# Mutations at the interface of an antibody Fv with a bacterial DUF2237 domain-containing protein

Target sequence: MIKNILGTELLACSYDPMTGAFRDGFCKYSDLDPGLHIVAAKVTEGFLEWNKARGNDLVSPKPQWSFPGLKPGDWWCICMGVWLKSKEAGHPLHLRLESCNEKMLEYVSLETLKAWEYKE

Starting Fv: VH: EVQLLESGGGVVQPGGSLRLSCAASGFTIRLSAMNWVRQAPGRGLEWVSAIIPSGGSTYYADSVKGRFTISRDNSKNTLYLQMNSLRAEDTAVYYCAKNSESGLGFIRDNRFSYWGQGTLVTVSS VL: DIVMTQSPLSLPVTPGEPASISCRSSQSLLPRPPFNLLDWYLQKPGQSPQLLIYLASNRASGVPDRFSGSGSGTDFTLKISRVEAEDVGVYYCMQSGQFPFTFGQGTRLEIK

Predicted starting complex, target first:
């Protein structure tokens, strides 16, 4: 059983857009994914603009990568490092905790992660 | 700026040991996959070993399995390669290489974006 | 292990003319879309390797647009539209789809 940061079963982050390093909707870990696409986060306009300005265009579709392009409000499995950098840069993203991979706890405390829980 | 600086190469007899170091600056080694790649004199590139940022899993080419050990010290921001039971065919320049974390945010990749200058290991009797 | 086969191994080129280098893998590097997990490196004389093209077709930062990569699955090509003297060196393809990562044998590009 793949676990989330709460110690329960990892839930899907999003099927629409279809996310995950394997495009199966889950923020799964793999030793072959050094980007660590393990953070289930709700993207914002500010985050998307900040990334585009730094050369990381997350808005434009990239069909060769099964990447649909993201809109504000979409859920996506974000790189661990990108999530941390965007938070430091003033563009933090809220999290879907049950879909955040337990591997995130190697980098950030559970207390900090819970503080960023998305609340509808 | 990302920089990688290898050291610890030298001349050693067959059966001997060496420990290579790769001092990293400009990034946190803790968040990066790191690799060793070697090149025998006049030959092509050969991937040797990798260490993964999460969980510390390690991988090796068959030619070095059981003899070489990759490790890192996150507090010193330094990658290591312990080479035991050295053979003549291990003679090479050894490079450390940093995987790009996907700055793209949507793909996984293992491209080697940064390379050190290399350190020469000569195994001869 | 995935075997990577480059051709040609030696490529003499007249300056200003195009060059093309082939790389073939023994297994598909697209076992699961979206990933053509094939990168190209250039090693200039006396230098460390440098990343040139990643994920089959993307130029690394600072790489001139005369370099392009293409291909999918098992067959990949690196093209240089107009070879310049500074392009001399050995070109390697590498698969990073599974451990152990493996390189092609290298293609030595030389000026005629």
């Amino acid at each position: 059983m793949i676990k989330n940061i709460l110690g329960t079963e990892l839930l899907a982050c999003s099927y629409d857009p279809m996310t995950g390093a394997f495009r199966d909707g889950f923020c799964k870990y793999s030793d072959l994914d050094p980007g660590l696409h393990i953070v289930a986060a709700k993207v914002t306009e500010g985050f998307l603009e900040w990334n585009k300005a730094r050369g990381n265009d997350l808005v434009s579709p990239k069909p060769q990568w099964s990447f649909p392009g993201l809109k504000p409000g979409d859920w996506w499995c974000i790189c661990m490092g990108v999530w941390l950098k965007s938070k430091e840069a003033g563009h933090p993203l809220h999290l879907r905790l049950e879909s955040c991979n337990e591997k995130m706890l190697e980098y950030v405390s559970l207390e900090t992660l819970k503080a960023w829980e998305y609340k509808e | 700026e990302v920089q990688l600086l290898e050291s610890g190469g030298g001349v050693v007899q067959p059966g001997g040991s060496l420990r290579l170091s790769c001092a990293a600056s400009g990034f946190t080694i803790r968040l990066s996959a790191m690799n060793w790649v070697r090149q025998a004199p006049g030959r092509g590139l050969e991937w040797v070993s990798a260490i993964i940022p999460s969980g510390g899993s390690t991988y090796y080419a068959d030619s070095v399995k059981g003899r070489f050990t990759i490790s890192r010290d996150n507090s010193k921001n330094t990658l290591y390669l312990q080479m035991n039971s050295l053979r003549a065919e291990d003679t090479a320049v050894y490079y450390c290489a940093k995987n790009s974390e996907s700055g793209l945010g949507f793909i996984r990749d293992n491209r080697f974006s940064y390379w050190g200058q290399g350190t020469l290991v000569t195994v001869s009797s | 292990d995935i075997v990577m086969t480059q051709s040609p191994l030696s490529l003499p080129v007249t300056p200003g003319e195009p060059a093309s280098i082939s790389c073939r893998s023994s297994q598909s590097l697209l076992p699961r879309p979206p990933f053509n997990l094939l990168d190209w490196y250039l090693q200039k004389p006396g230098q460390s390797p440098q990343l040139l093209i990643y994920l089959a077709s993307n130029r690394a930062s600072g790489v001139p647009d005369r370099f392009s990569g293409s291909g999918s699955g098992t067959d990949f090509t690196l093209k240089i539209s107009r070879v310049e003297a500074e392009d001399v060196g050995v070109y390697y393809c590498m698969q990073s789809g599974q451990f152990p990562f493996t390189f092609g044998q290298g293609t030595r590009l030389e000026i005629k």

Numbering is sequential along each chain. Heavy- and light-chain residues carry the prefixes H: and L:, and target residues have none. All structures and binding outcomes here are computed predictions, not measurements.

The site consists mostly of loops. The stretch from D31 to P34 meets CDR-H2, CDR-H3 and CDR-L3. H:F106 lies among L58, K62, W65, F67 and W76, and the light chain also reaches W65. CDR-H1 and CDR-H2 contact a helix bearing E106 and Y107. The starting Fv is the first running best.

## L:P34W+L:F35V

L:P34W+L:F35V, in CDR-L1, is computed to be unfavorable. Tryptophan keeps the proline's contacts with W65 and S66, and valine rests against W65. Despite some gains elsewhere, the backbone hydrogen bonds from H:G105 to W76 and H:F106 to R23 disappear, suggesting that the altered loop disturbs CDR-H3.

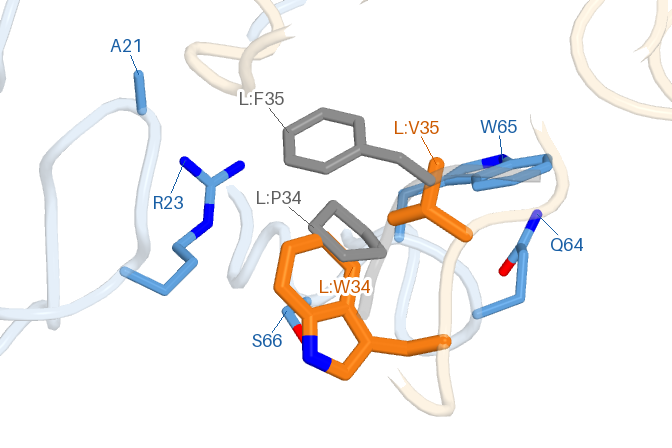
L:P34W+L:F35V beside W65 and S66, with old side chains gray, new ones orange and target residues blue. Each close-up shows one of several predicted models, with close polar atoms joined by dashes; the discussion ignores those that don't recur across predictions.

## H:L104S+L:F99K

H:L104S+L:F99K is computed to be strongly unfavorable. Beforehand, the H:L104 backbone in CDR-H3 bonds to N56, and L:F99 in CDR-L3 lies against D31 and L32. The mutant cannot be placed reliably on the target, so its contacts offer no explanation. Replacing an aromatic ring with a charge beside nonpolar L32 is one possible cost.

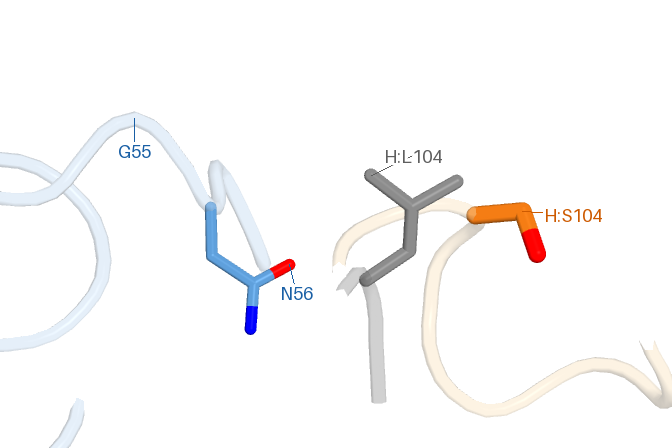
H:L104S with G55 and N56.

## H:G105S+H:I107T

The CDR-H3 pair H:G105S+H:I107T is computed to be favorable and gives a new running best. Serine preserves the backbone hydrogen bond to W76, while threonine keeps the W65 contact and adds a backbone bond to H37. That bond may help, as may serine's lower flexibility, but the two mutations' effects cannot be separated.

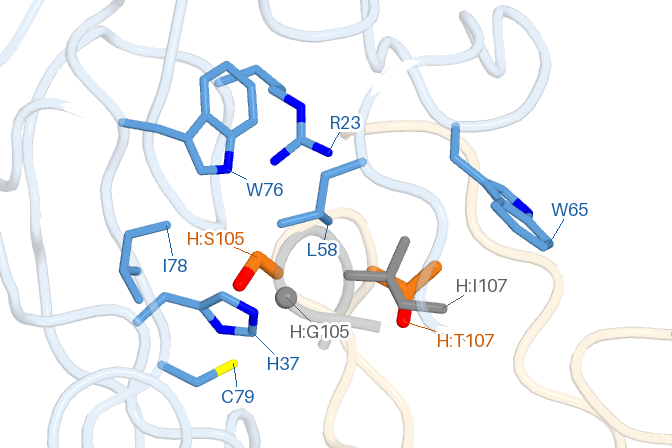
H:G105S+H:I107T with H37, W65 and W76.

## H:A33F

In CDR-H1, H:A33F is computed to be favorable and is carried forward. Alanine only grazes P34, whereas phenylalanine spreads across D31, D33, P34 and L36. H:L31 also gains contact with M80. The ring probably fills underused space over the target loop, outweighing the lost hydrogen bonds from H:R30 to E106 and H:P53 to Y107.

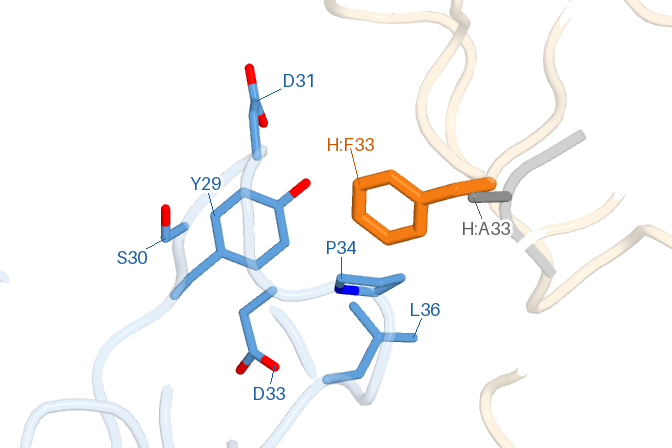
H:A33F with D31, D33, P34 and L36.

## H:S105G+H:T107I

The reversion H:S105G+H:T107I is computed to be unfavorable. Isoleucine still touches W65, but backbone bonds to H37 are lost at this position and at H:L104. Glycine bonds to H37 where serine bonds to W76. The serine and threonine pair thus appears useful with H:F33 present too, and it stays.

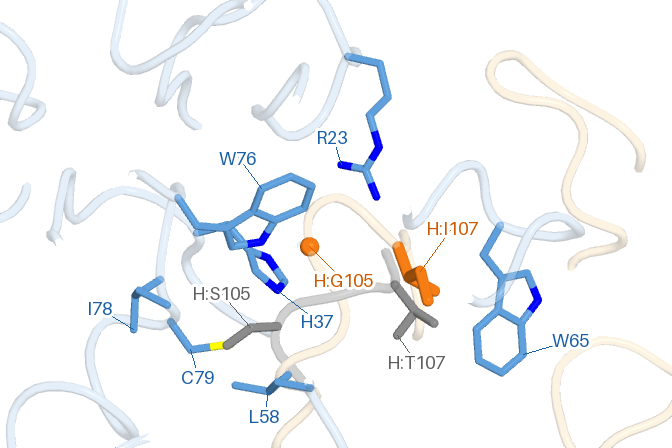
H:S105G+H:T107I with H37, W65 and W76.

## H:I52H+L:R32Y

The mutant H:I52H+L:R32Y is computed to be markedly unfavorable. In CDR-H2, histidine extends isoleucine's D31 contact to Y29 and L36 and bonds to the D31 backbone. In CDR-L1, tyrosine engages F22 more fully than arginine does. However, H:F33 loses D31, H:L31 loses M80, and H:R30 loses its bond to the Y107 backbone. The new contacts may come at the expense of more useful ones.

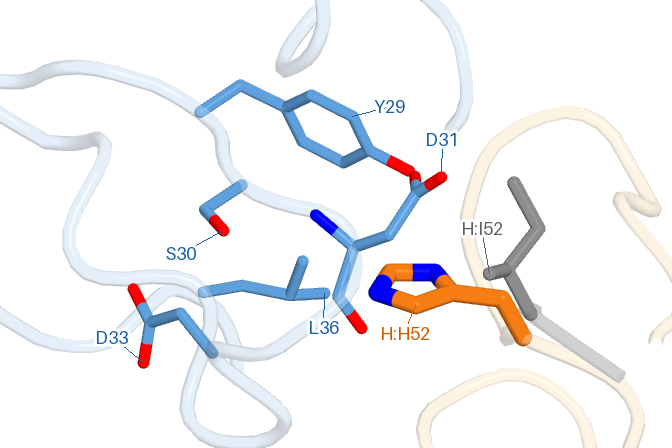
H:I52H with Y29, D31 and L36.

## H:F33S+H:S105G

Together, H:F33S+H:S105G are computed to be highly unfavorable. Serine reduces the ring's broad footprint to a glancing contact with P34, and neighboring contacts with M80 and Y107 are lost. Glycine retains the backbone bond to W76. Removal of the ring is therefore the likelier cause, although this mutant does not isolate it.

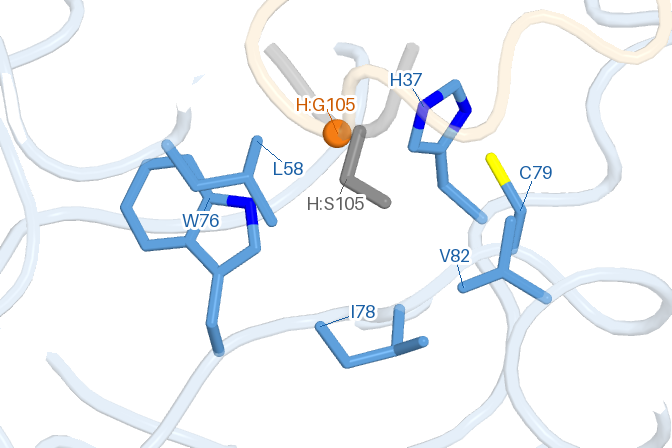
H:S105G with H37, W76 and C79.

## H:P53M

H:P53M, in CDR-H2, is computed to be unfavorable by a wide margin. Proline rests on Y107, and the longer methionine also reaches Y29, L36, K103 and E106. Meanwhile H:F33 loses D31 and D33, and H:L31 loses M80. Added bulk, or the loss of proline's rigidity, plausibly shifts CDR-H1 on the target.

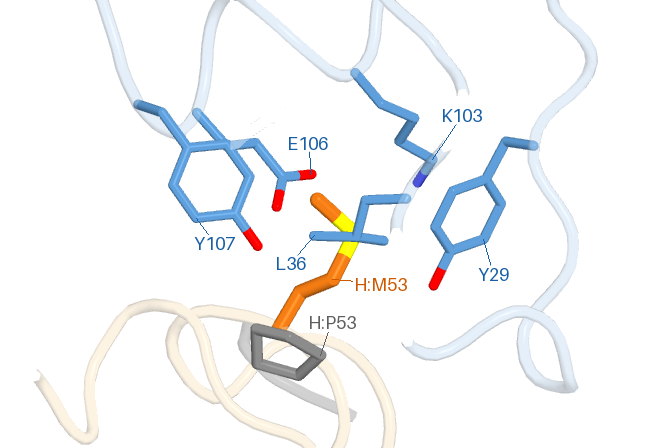
H:P53M with Y29, L36, K103, E106 and Y107.

## L:F35D+L:N58T

L:F35D+L:N58T is computed to be roughly neutral, leaving the running best unchanged. Both positions, in CDR-L1 and CDR-L2, largely withdraw from W65. Elsewhere, H:S102 gains a hydrogen bond to R54 and contact with K85, and L:P33 meets A21. Either these gains compensate, or the original W65 contacts contribute little.

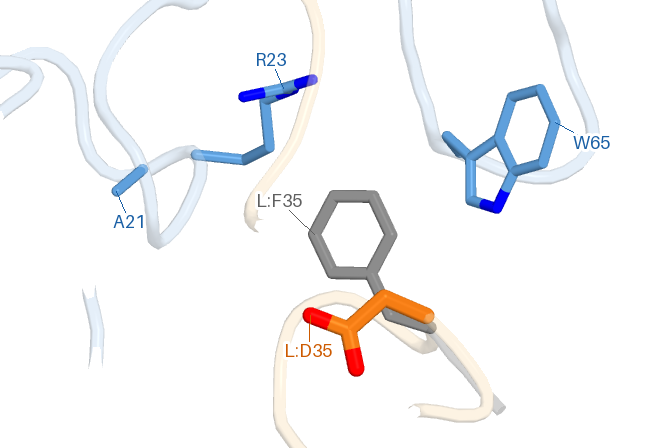
L:F35D with A21, R23 and W65.

## H:N99M+H:E101Y

In CDR-H3, H:N99M+H:E101Y is computed to be strongly unfavorable. Methionine gives up most of asparagine's contact with P34. Tyrosine settles against P34, G35 and C79, where glutamate only skims the surface. H:F33 again loses D31 and D33, and H:L31 loses M80, so the larger side chains may unseat CDR-H1.

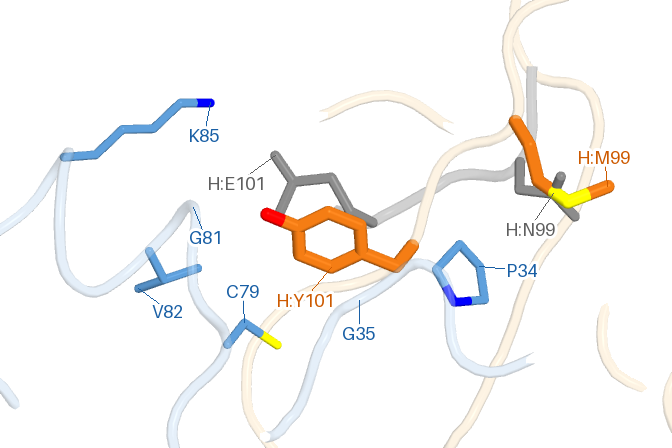
H:N99M+H:E101Y with P34, G35 and C79.

## H:N110D

The single CDR-H3 mutation H:N110D is computed to be unfavorable. Asparagine bonds to the L32 backbone and lies against P34, while aspartate loses the bond and scarcely reaches P34. H:R111 takes over both interactions, but H:R108 loses D33. Aspartate probably fits poorly because it lacks the amide's hydrogen-bond donor and brings negative charge toward an acidic loop.

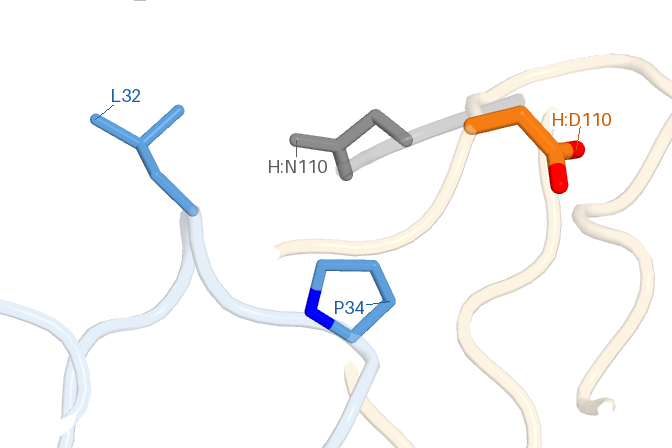
H:N110D with L32 and P34.

## H:I52V+H:G56D

H:I52V+H:G56D, in CDR-H2, is computed to be favorable, and both mutations enter the running best. The smaller valine keeps the D31 contact, and H:F33 now reaches Y29, perhaps because it has more room. Aspartate replaces a glycine with no stable contact and sits near the like-charged E106. That proximity would ordinarily repel and does not explain the gain, and neither mutation is tested alone.

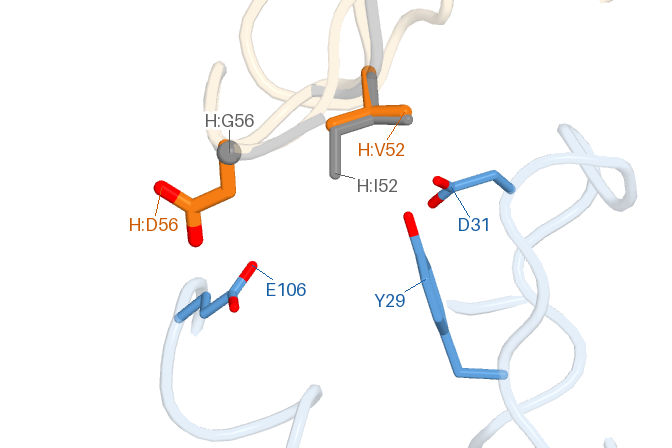
H:I52V+H:G56D with Y29, D31 and E106.

## H:F106N+L:F35W

The combination H:F106N+L:F35W is computed to be about neutral and is not retained. Asparagine keeps the backbone bond to R23 and contacts with L58, W65 and F67, but loses K62. Tryptophan meets W65 as L:F35 does, and H:S105 gains a bond to the C79 backbone. The H:F106 ring thus seems replaceable, at least in this pairing.

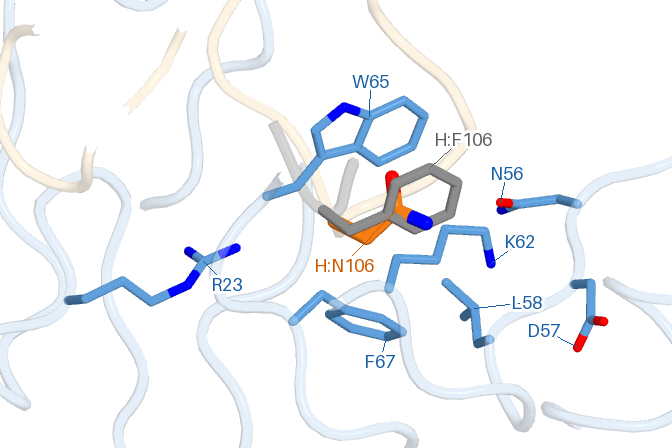
H:F106N with R23, L58, K62, W65 and F67.

## H:T107W

H:T107W is computed to be unfavorable. Threonine lies against W65, whereas tryptophan contacts A21, F22 and D33 instead. L:P33 loses F22 and R23, and H:F33 loses Y29. The large indole appears to compete with CDR-L1 for the same surface.

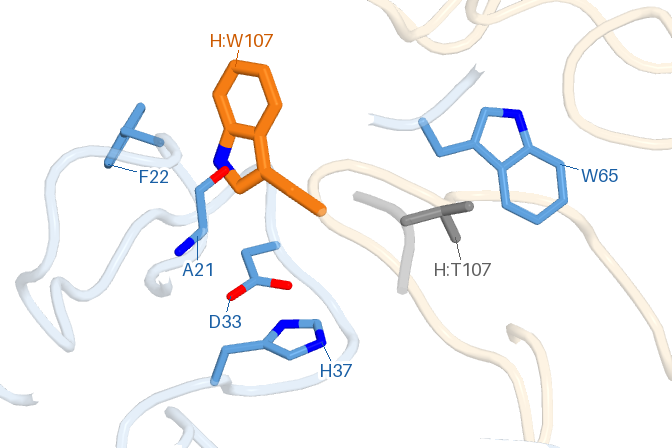
H:T107W with A21, F22, D33 and W65.

## The final design and the target's preferences

The best design overall carries H:A33F+H:I52V+H:G56D+H:G105S+H:I107T. Relative to the starting Fv, this set is computed to be strongly favorable, and the interface is predicted with confidence.

Final Fv: VH: EVQLLESGGGVVQPGGSLRLSCAASGFTIRLSFMNWVRQAPGRGLEWVSAIVPSGDSTYYADSVKGRFTISRDNSKNTLYLQMNSLRAEDTAVYYCAKNSESGLSFTRDNRFSYWGQGTLVTVSS VL: DIVMTQSPLSLPVTPGEPASISCRSSQSLLPRPPFNLLDWYLQKPGQSPQLLIYLASNRASGVPDRFSGSGSGTDFTLKISRVEAEDVGVYYCMQSGQFPFTFGQGTRLEIK

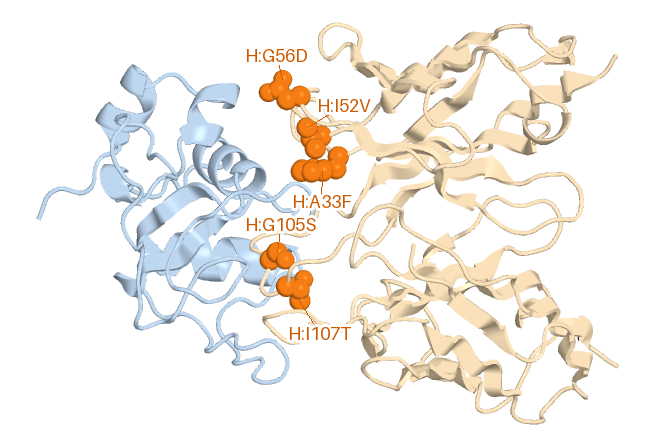
The final complex, with the target pale blue, the binder pale orange and side chains that differ from the start as orange spheres.

The predictions favor close coverage of the target loop from Y29 to L36. The clearest evidence is for the aromatic ring of H:F33, alongside a compact H:P53 and the neutral amide of H:N110, which bonds to the L32 backbone. A small aliphatic H:V52 is favored together with H:D56. H:S57 and H:Y59 supply hydrogen bonds to D31, and H:R30 and H:L31 rest on Y107, although none of these is varied.

Around W65, the predictions favor the small polar pair H:S105 and H:T107, even though their earlier backbone bonds are not evident in the final interface. H:F106, L:F35 and L:N58 tolerate some substitution.

The predictions disfavor an acid in place of H:N110, tryptophan in place of H:T107, and the pairs H:L104S+L:F99K and L:P34W+L:F35V. They weigh heavily against the mutants that put larger side chains at H:52, H:53, or H:99 and H:101. Each adds local contacts but separates H:F33 from D31 and H:L31 from M80, which suggests that preserving the fit of CDR-H1 matters more for predicted binding than adding contacts around it.